Fitting a nanobody to a greasy surface edged with charge

How does a binder cover oily side chains without burying the charges beside them? That is the problem posed by a putative Se/S carrier protein-like domain-containing protein from Clostridium. At the site in question, a helix lies beside strands and loops, mixing valine, leucine, isoleucine and aromatic rings with lysines.

The target sequence: MEVCDDKYIMVIASNSQATYLYNELMKKGINVEFISTPAKISSGCSKSIIFNSKDTKEIVLEVKNIKIKIDGIYNMVKNDKDYNYIKI

The starting binder, a 117-residue nanobody: QVQLAESGGGLVQPGGSLRLSCSASGGYLFIETMGWYRQAPGKQRELVASIDLFSGDTTNYADSVKGRFTISRDNVEKRVYLEMNNLKPEDTAVYYCNAKLLWNEYWGQGTQVTVSS

Structure prediction before any mutation:
């Protein structure tokens, strides 16, 4: 179990902003995973970015600098074959 | 789930000094701004001092405390401090630590500061 480990998921309010952020991070060489927001977090059709904790400061600063609206960031906790999400 | 814990409050004579401390756990890296607010009996909660953790520790102070109070932070210990000097009876209040994230805001439980003879 990788509790307090090092993976976070950022839920982004706008799908177009999520795509934009994803592309900007990839241009900077920051490897993240772009997925549909897990149902455990939200029943909506929003997008999320999974990132490693080592990239936290750069990602959060990018979100602030380009003024992307986010719904939150969650710590990802692996539980057997699935994940639980703890909102920060 | 950022958790904030204040310490350092107490009773002090006018002209005295106190140092408040606030520790942050559960998400320190995501905190954009930390600060101290105070609320005296019968008054609204007011900003005392804040520090912007994302932009080089830019500080902001209420006019009533400028020159007497100093806010600072320790990234290793994940703490924010309020050094309070030349305390006056008007500074008597419950002081609350505050943390602002881009999507959420957290408050401590508060610590009482009483300035009295």
């Amino acid at each position: 179990m990788e509790v307090c480990d090092d993976k976070y998921i950022m839920v982004i309010a706008s799908n177009s902003q999520a795509t934009y952020l994803y592309n900007e991070l990839m241009k900077k060489g920051i490897n993240v995973e772009f997925i549909s927001t897990p149902a455990k977090i939200s029943s909506g059709c929003s997008k999320s970015i999974i990132f490693n904790s080592k990239d936290t400061k750069e990602i959060v600063l990018e979100v602030k600098n380009i003024k992307i609206k986010i719904d939150g960031i969650y710590n990802m906790v692996k539980n057997d074959k699935d994940y639980n999400y703890i909102k920060i | 789930q950022v958790q904030l814990a204040e310490s350092g409050g107490g009773l002090v004579q006018p002209g005295g000094s106190l140092r408040l401390s606030c520790s942050a756990s559960g998400g320190y890296l995501f905190i954009e701004t930390m600060g101290w607010y105070r609320q005296a009996p019968g008054k609204q909660r007011e900003l005392v001092a804040s520090i912007d953790l994302f932009s080089g520790d830019t500080t902001n102070y209420a006019d009533s405390v400028k020159g007497r109070f100093t806010i600072s932070r320790d990234n290793v210990e994940k703490r924010v401090y309020l050094e309070m000097n030349n305390l006056k009876p008007e500074d008597t209040a419950v002081y609350y630590c505050n943390a602002k994230l881009l999507w959420n805001e957290y408050w401590g439980q508060g610590t009482q500061v009483t300035v009295s003879s």

All structures and binding effects here are computed, and none has been measured. Numbering runs sequentially along each chain, without an antibody scheme. Each trial makes substitutions in the best binder so far, called the reference, which at first is the starting nanobody.

What happens with Phe30Tyr/Asp52Gly/Phe54Tyr? The calculation strongly disfavors it. In the reference, Phe30 of the binder's CDR1 loop nestles among target Tyr8, Phe51, Thr56, Val60, Ile73 and Ile88. In CDR2, Phe54 rests on target Val60 and Leu61, while Asp52 grazes Lys64. The variant has no reliable pose, so its contacts cannot explain the loss.

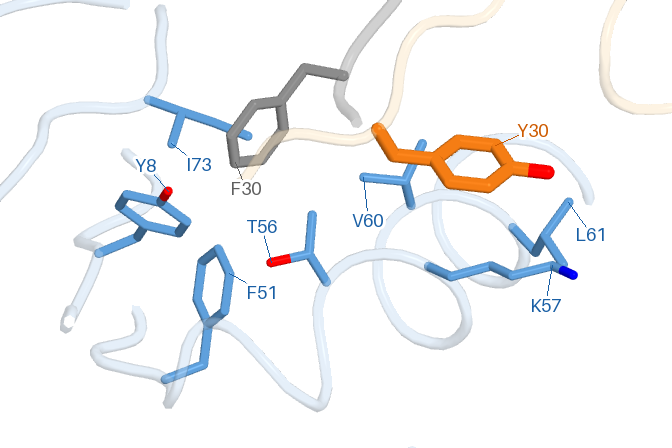
Phe30Tyr near target Tyr8, Phe51, Val60 and Ile73, with the old side chain gray, the new one orange and target residues blue. These views use one predicted model apiece and draw its polar contacts as dashes; the text follows the consensus of the predictions, so the two can differ.

How does Leu29Asp/Asp52Glu/Phe54Tyr fare? It is predicted to bind more tightly and becomes the reference. Tyr54 keeps target Val60 and Leu61 and adds Lys57, whose long side chain can lie against a ring. Asp29 only brushes target Thr56, as leucine did, Glu52 makes no lasting contact, and the binder's Gln1 loses a backbone hydrogen bond to target Lys87. Tyrosine's reach may help, but the credit is shared.

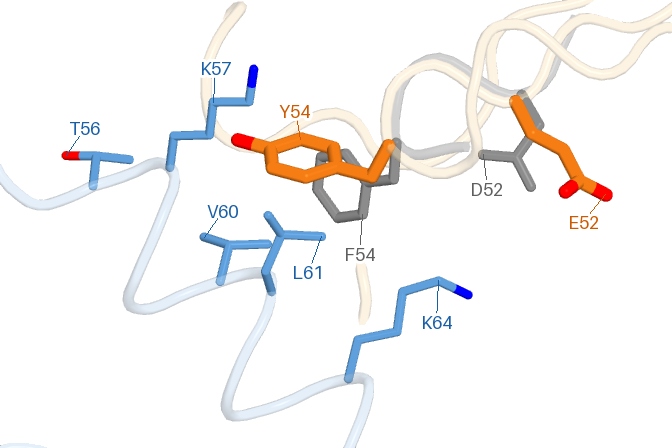
Phe54Tyr and Asp52Glu with target Lys57, Val60, Leu61 and Lys64.

What about Glu32Thr/Tyr54Asp/Leu102Ser? It scores below the reference. Asp54 forms a salt bridge with target Lys64, but Thr32 gives up the one Glu32 had. The ring's packing on the target helix disappears, as does the contact of CDR3's Leu102 with target Val63. Relocating a salt bridge apparently does not pay for that lost nonpolar cover.

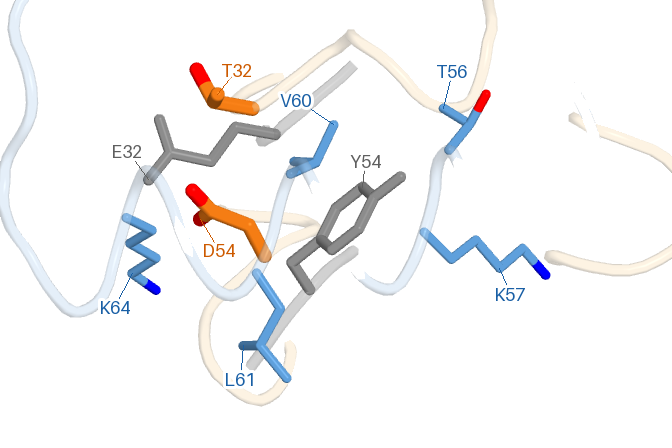
Tyr54Asp and Glu32Thr with target Val60, Leu61 and Lys64.

Where does Phe30Ser/Tyr54Phe land? Far below the reference in the calculation. Ser30 merely skims target Tyr8, Thr56 and Ile88, leaving Phe51, Val60 and Ile73 behind, while Phe54 loses Leu61. Emptying the hydrophobic pocket around the binder's position 30 is the likelier cause.

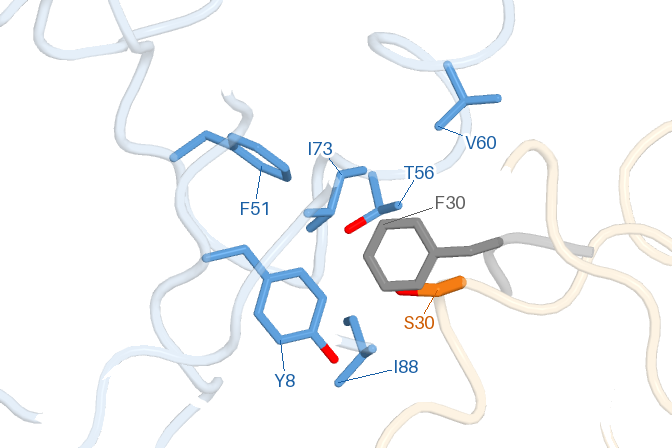
Phe30Ser with target Tyr8, Phe51, Val60 and Ile73.

Does Asp29Leu/Trp103Tyr make a difference? Predicted binding is essentially unchanged, and the reference stays. In CDR3, Trp103 lies along target Ile70 to Ile73 and Ile88, hydrogen bonding to the Ile88 backbone. Tyr103 preserves this, adding contact with target Lys87 and a bond to the Ile73 backbone. Leu29 touches the target only lightly. The smaller ring seems an adequate substitute.

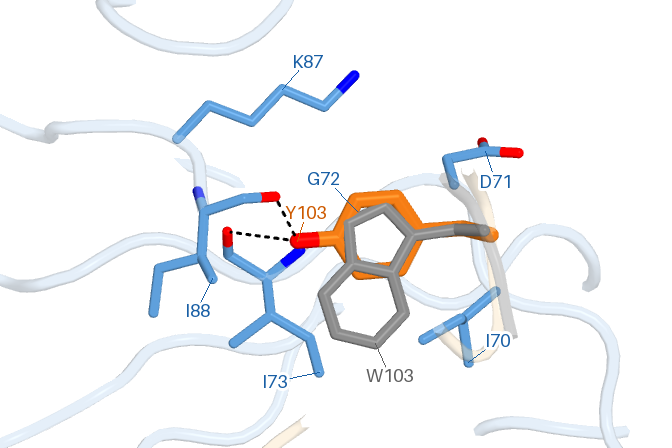
Trp103Tyr with target Ile70, Ile73, Lys87 and Ile88.

What comes of Phe30Gln/Tyr54Phe? The pair is expected to hurt. Gln30 hydrogen bonds to target Thr56 and retains Tyr8 and Ile88, but loses Phe51, Val60 and Ile73. Phe54 gives up target Leu61 while gaining Thr56 and a backbone bond to Lys57. Polar bonds seem poor compensation for a filled pocket, and the binder's Asp29 also nears the like charge of target Asp6.

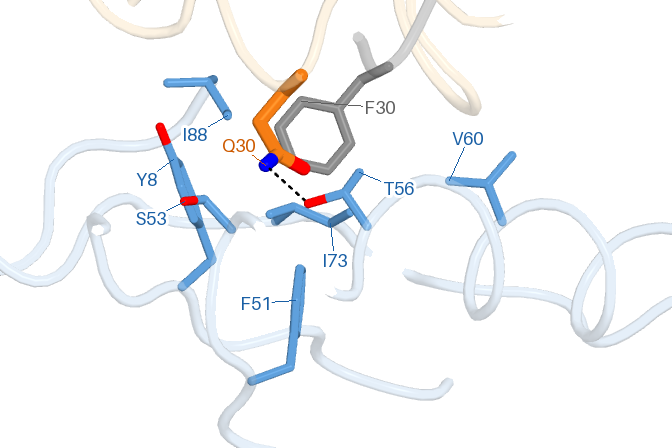
Phe30Gln with target Tyr8, Phe51, Thr56 and Ile73.

And Gly26Phe/Phe30Tyr? Much weaker binding is predicted. Gly26 in CDR1 sat at the edge of target Ile88, and Phe26 finds no steady partner. Tyr30 keeps target Tyr8, Thr56 and Ile88 but loses the rest of the pocket, perhaps because its hydroxyl is costly to bury. Replacing a flexible glycine could contribute too.

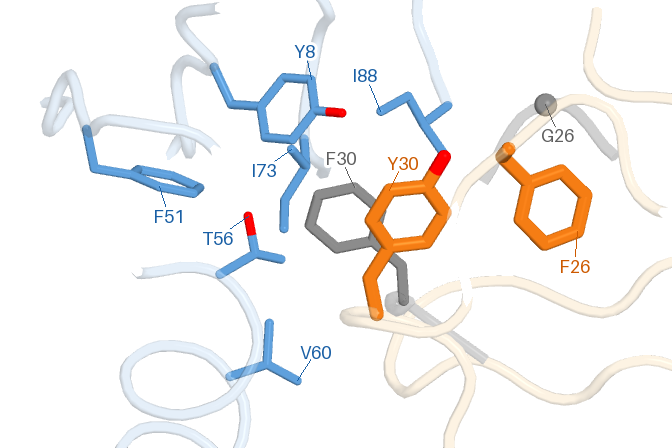
Phe30Tyr and Gly26Phe with target Tyr8, Phe51, Thr56 and Ile88.

How is Phe30His/Tyr54Met received? It scores far below the reference. The substitutions put a smaller, polar ring in place of the pocket's occupant and a flexible chain in place of the ring on the target helix. No dependable pose emerges, so any structural explanation is a guess.

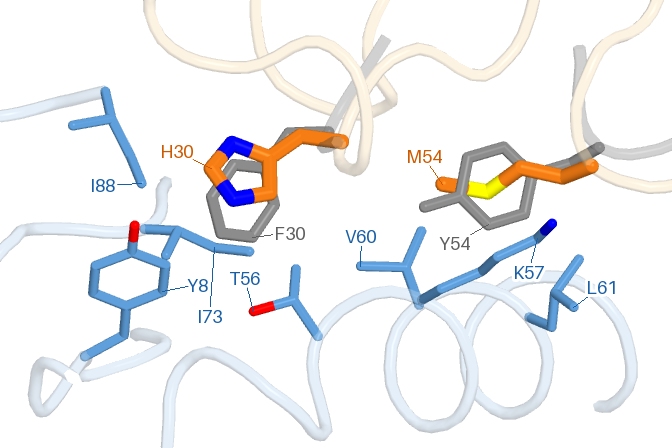
Phe30His and Tyr54Met with target Tyr8, Val60, Leu61 and Ile73.

What does Tyr54Ile/Leu101Pro do? The calculation disfavors it. Ile54 still covers target Val60 and Leu61 but misses Lys57. In CDR3, Leu101 leaned on target Ile88, whereas Pro101 makes no lasting contact. Both changes reduce packing, and proline may also constrain the loop.

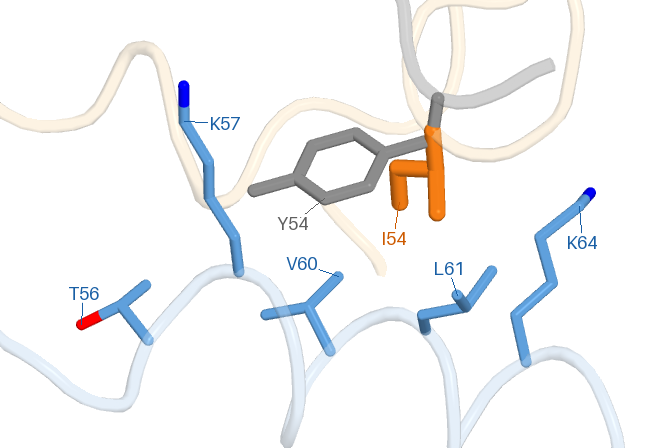
Tyr54Ile with target Lys57, Val60 and Leu61.

How about Phe30Trp/Trp103Ala? It is expected to hurt badly. Trp30 reaches the same target residues as phenylalanine, but Ala103 only grazes target Ile70 to Gly72. The binder's Leu102 picks up target Val60 and Ile73, and its Asn104 takes over the bond to the Ile88 backbone. Losing the ring at 103 is the visible damage, though Trp30 might also crowd the pocket.

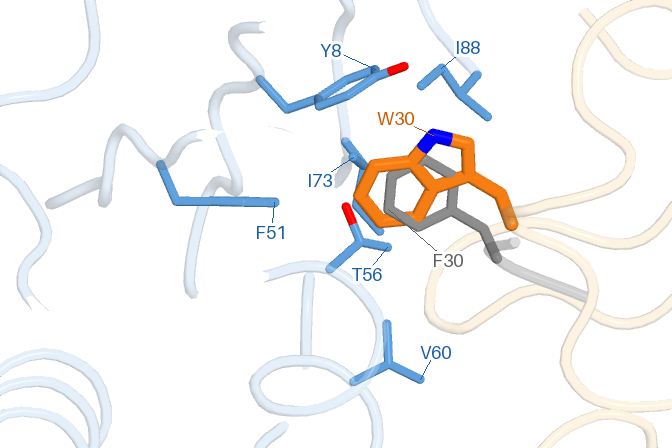
Phe30Trp with target Tyr8, Phe51, Val60 and Ile73.

What is the effect of Ser55Asn/Trp103Tyr? The calculation favors it, making it the new reference. Tyr103 packs on target Ile70, Gly72, Ile73 and Lys87, bonding to the backbone of Ile73 as well as Ile88, and the binder's Gln1 regains its bond to Lys87. In CDR2, Ser55 grazed target Lys64, while Asn55 has no steady contact. Tyr103 brought no gain alongside Leu29, so its value may depend on its company.

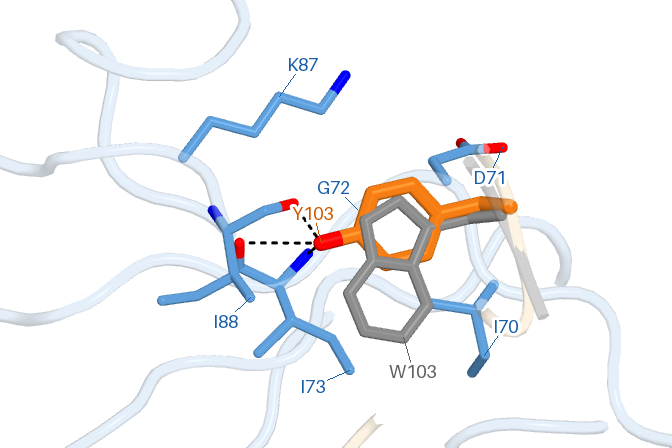
Trp103Tyr with target Ile70, Gly72, Ile73 and Lys87.

Does Tyr28Phe/Tyr54Phe change anything? It is predicted to bind more weakly. Neither ring at CDR1 position 28 holds the target. Tyr54 now spans target Lys57, Val60, Leu61 and Lys64, and Phe54 drops the lysines, while the binder's Asp29 loses target Thr56 and Lys57. The missing hydroxyl at 54 may matter in this pose, but so might an indirect effect from position 28.

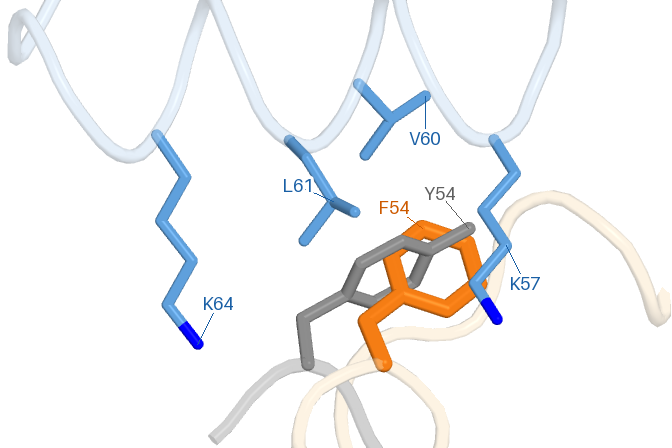
Tyr54Phe with target Lys57, Val60, Leu61 and Lys64.

Where does Gly27Glu/Leu102Arg/Tyr106Phe fall? It scores well below the reference, a large drop. Glu27 reaches target Tyr8 and Ile88, where glycine only brushed the latter. Arg102 leaves target Val63 and Lys64 for Ile70, plausibly repelled by the lysine. In CDR3, Phe106 loses the packing and backbone hydrogen bond that Tyr106 had with target Ile88.

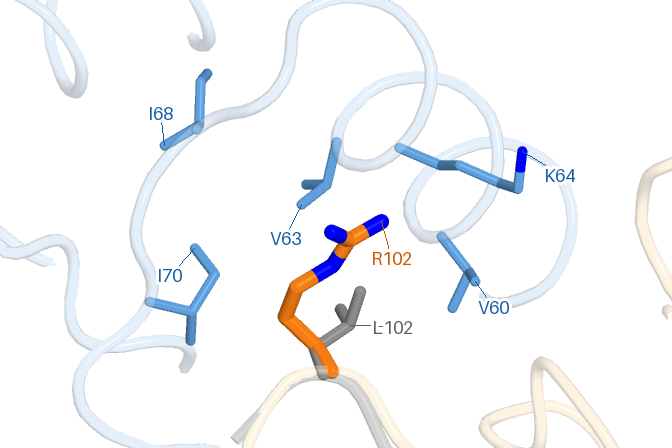
Leu102Arg with target Val63, Lys64 and Ile70.

What follows from Gly26Leu/Gly27Arg? The calculation disfavors it heavily. Both glycines lay lightly against target Ile88. Leu26 now packs there, while Arg27 meets target Tyr8 and bonds to the Ser53 backbone. Yet the binder's Phe30 loses target Val60, and its Gln1 loses the Lys87 bond. The glycines may allow a loop shape that seats Phe30 properly.

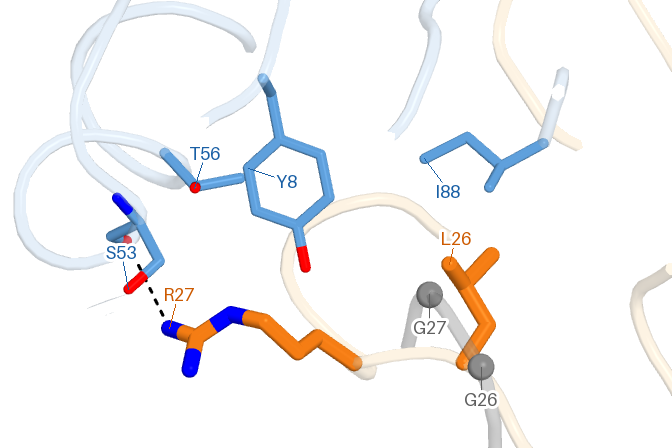
Gly27Arg and Gly26Leu with target Tyr8, Ser53 and Ile88.

How does Tyr54Phe/Leu101Phe compare? It scores above the reference and replaces it. Phe101 adds target Ile73 to the Ile88 that leucine touched, and the pose shifts. Phe54 lets go of target Lys64, keeps Lys57, Val60 and Leu61, and gains a backbone bond to Lys57. The binder's Asp29 now hydrogen bonds to target Tyr8, while its Tyr103 leaves Gly72 and the Ile73 backbone. Since Tyr54Phe also appeared in losing trials, Phe101 is the likelier driver, though it is never tested alone.

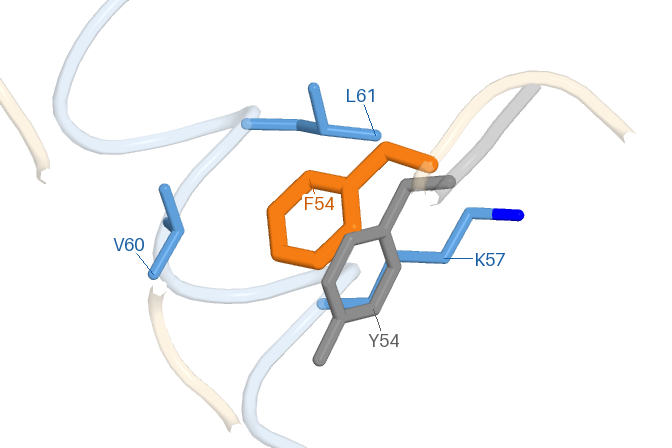
Tyr54Phe with target Lys57, Val60 and Leu61, the old binder laid onto the new pose.

What of Phe30His/Leu102Tyr? Binding is predicted to be much weaker. In the reference, Phe30 fills its pocket, and Leu102 sits on target Val60 and Ile73 with a backbone bond to Lys64. Both replacements bring polar atoms to greasy positions, but the pose is too uncertain to show what goes amiss.

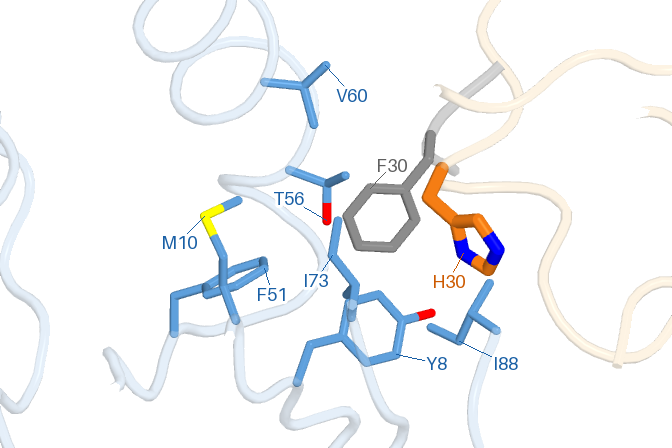
Phe30His with target Tyr8, Met10, Phe51 and Ile73.

What results from Gly26Tyr/Phe30Leu? It too is expected to hurt greatly. Tyr26 reaches target Ile86, where glycine skimmed Ile88. Leu30 holds target Tyr8, Phe51, Thr56 and Ile88 but misses Val60 and Ile73, and the binder's Leu102 and Tyr103 lose hydrogen bonds to the target helix. Being hydrophobic may not suffice at position 30, although the glycine change confounds the comparison.

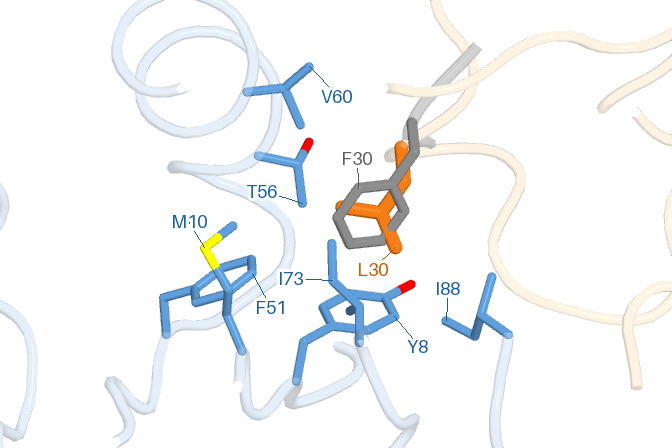
Phe30Leu with target Tyr8, Phe51, Val60 and Ile73.

The best design overall carries Leu29Asp/Asp52Glu/Ser55Asn/Leu101Phe/Trp103Tyr, with position 54 back at phenylalanine. It scores far above the starting nanobody, and its modelled interface is confident.

Its sequence: QVQLAESGGGLVQPGGSLRLSCSASGGYDFIETMGWYRQAPGKQRELVASIELFNGDTTNYADSVKGRFTISRDNVEKRVYLEMNNLKPEDTAVYYCNAKFLYNEYWGQGTQVTVSS

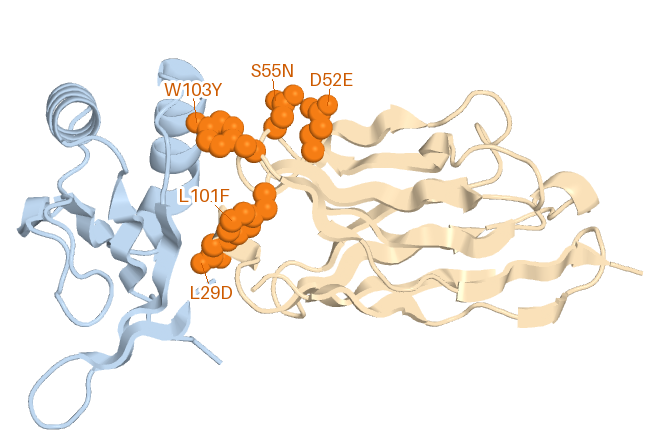
The final complex, with the target pale blue, the binder pale orange and side chains that differ from the start as orange spheres.

So what does this target want? The predictions favor phenylalanine at binder position 30, set among target Tyr8, Phe51, Thr56, Val60, Ile73 and Ile88. Every replacement there scored lower, although always alongside other substitutions. They favor a ring at 54, phenylalanine or tyrosine depending on context, against target Lys57, Val60 and Leu61. In CDR3 they favor Phe101 over target Ile73 and Ile88, Leu102 on Val60 and Ile73, and an aromatic hydrogen bond donor at 103. In the final pose, Tyr103 packs on target Lys64 and Ile68 and bonds to the backbones of Val63 and Ile68.

The preferred charges lie at the rim, where the binder's Glu32 pairs with target Lys64 and its Asp29 bonds to target Tyr8. The predictions argue against replacing the binder's glycines at 26 and 27 with large side chains, putting polar or charged residues at 30 or 102, and trading hydrophobic packing for an extra polar bond.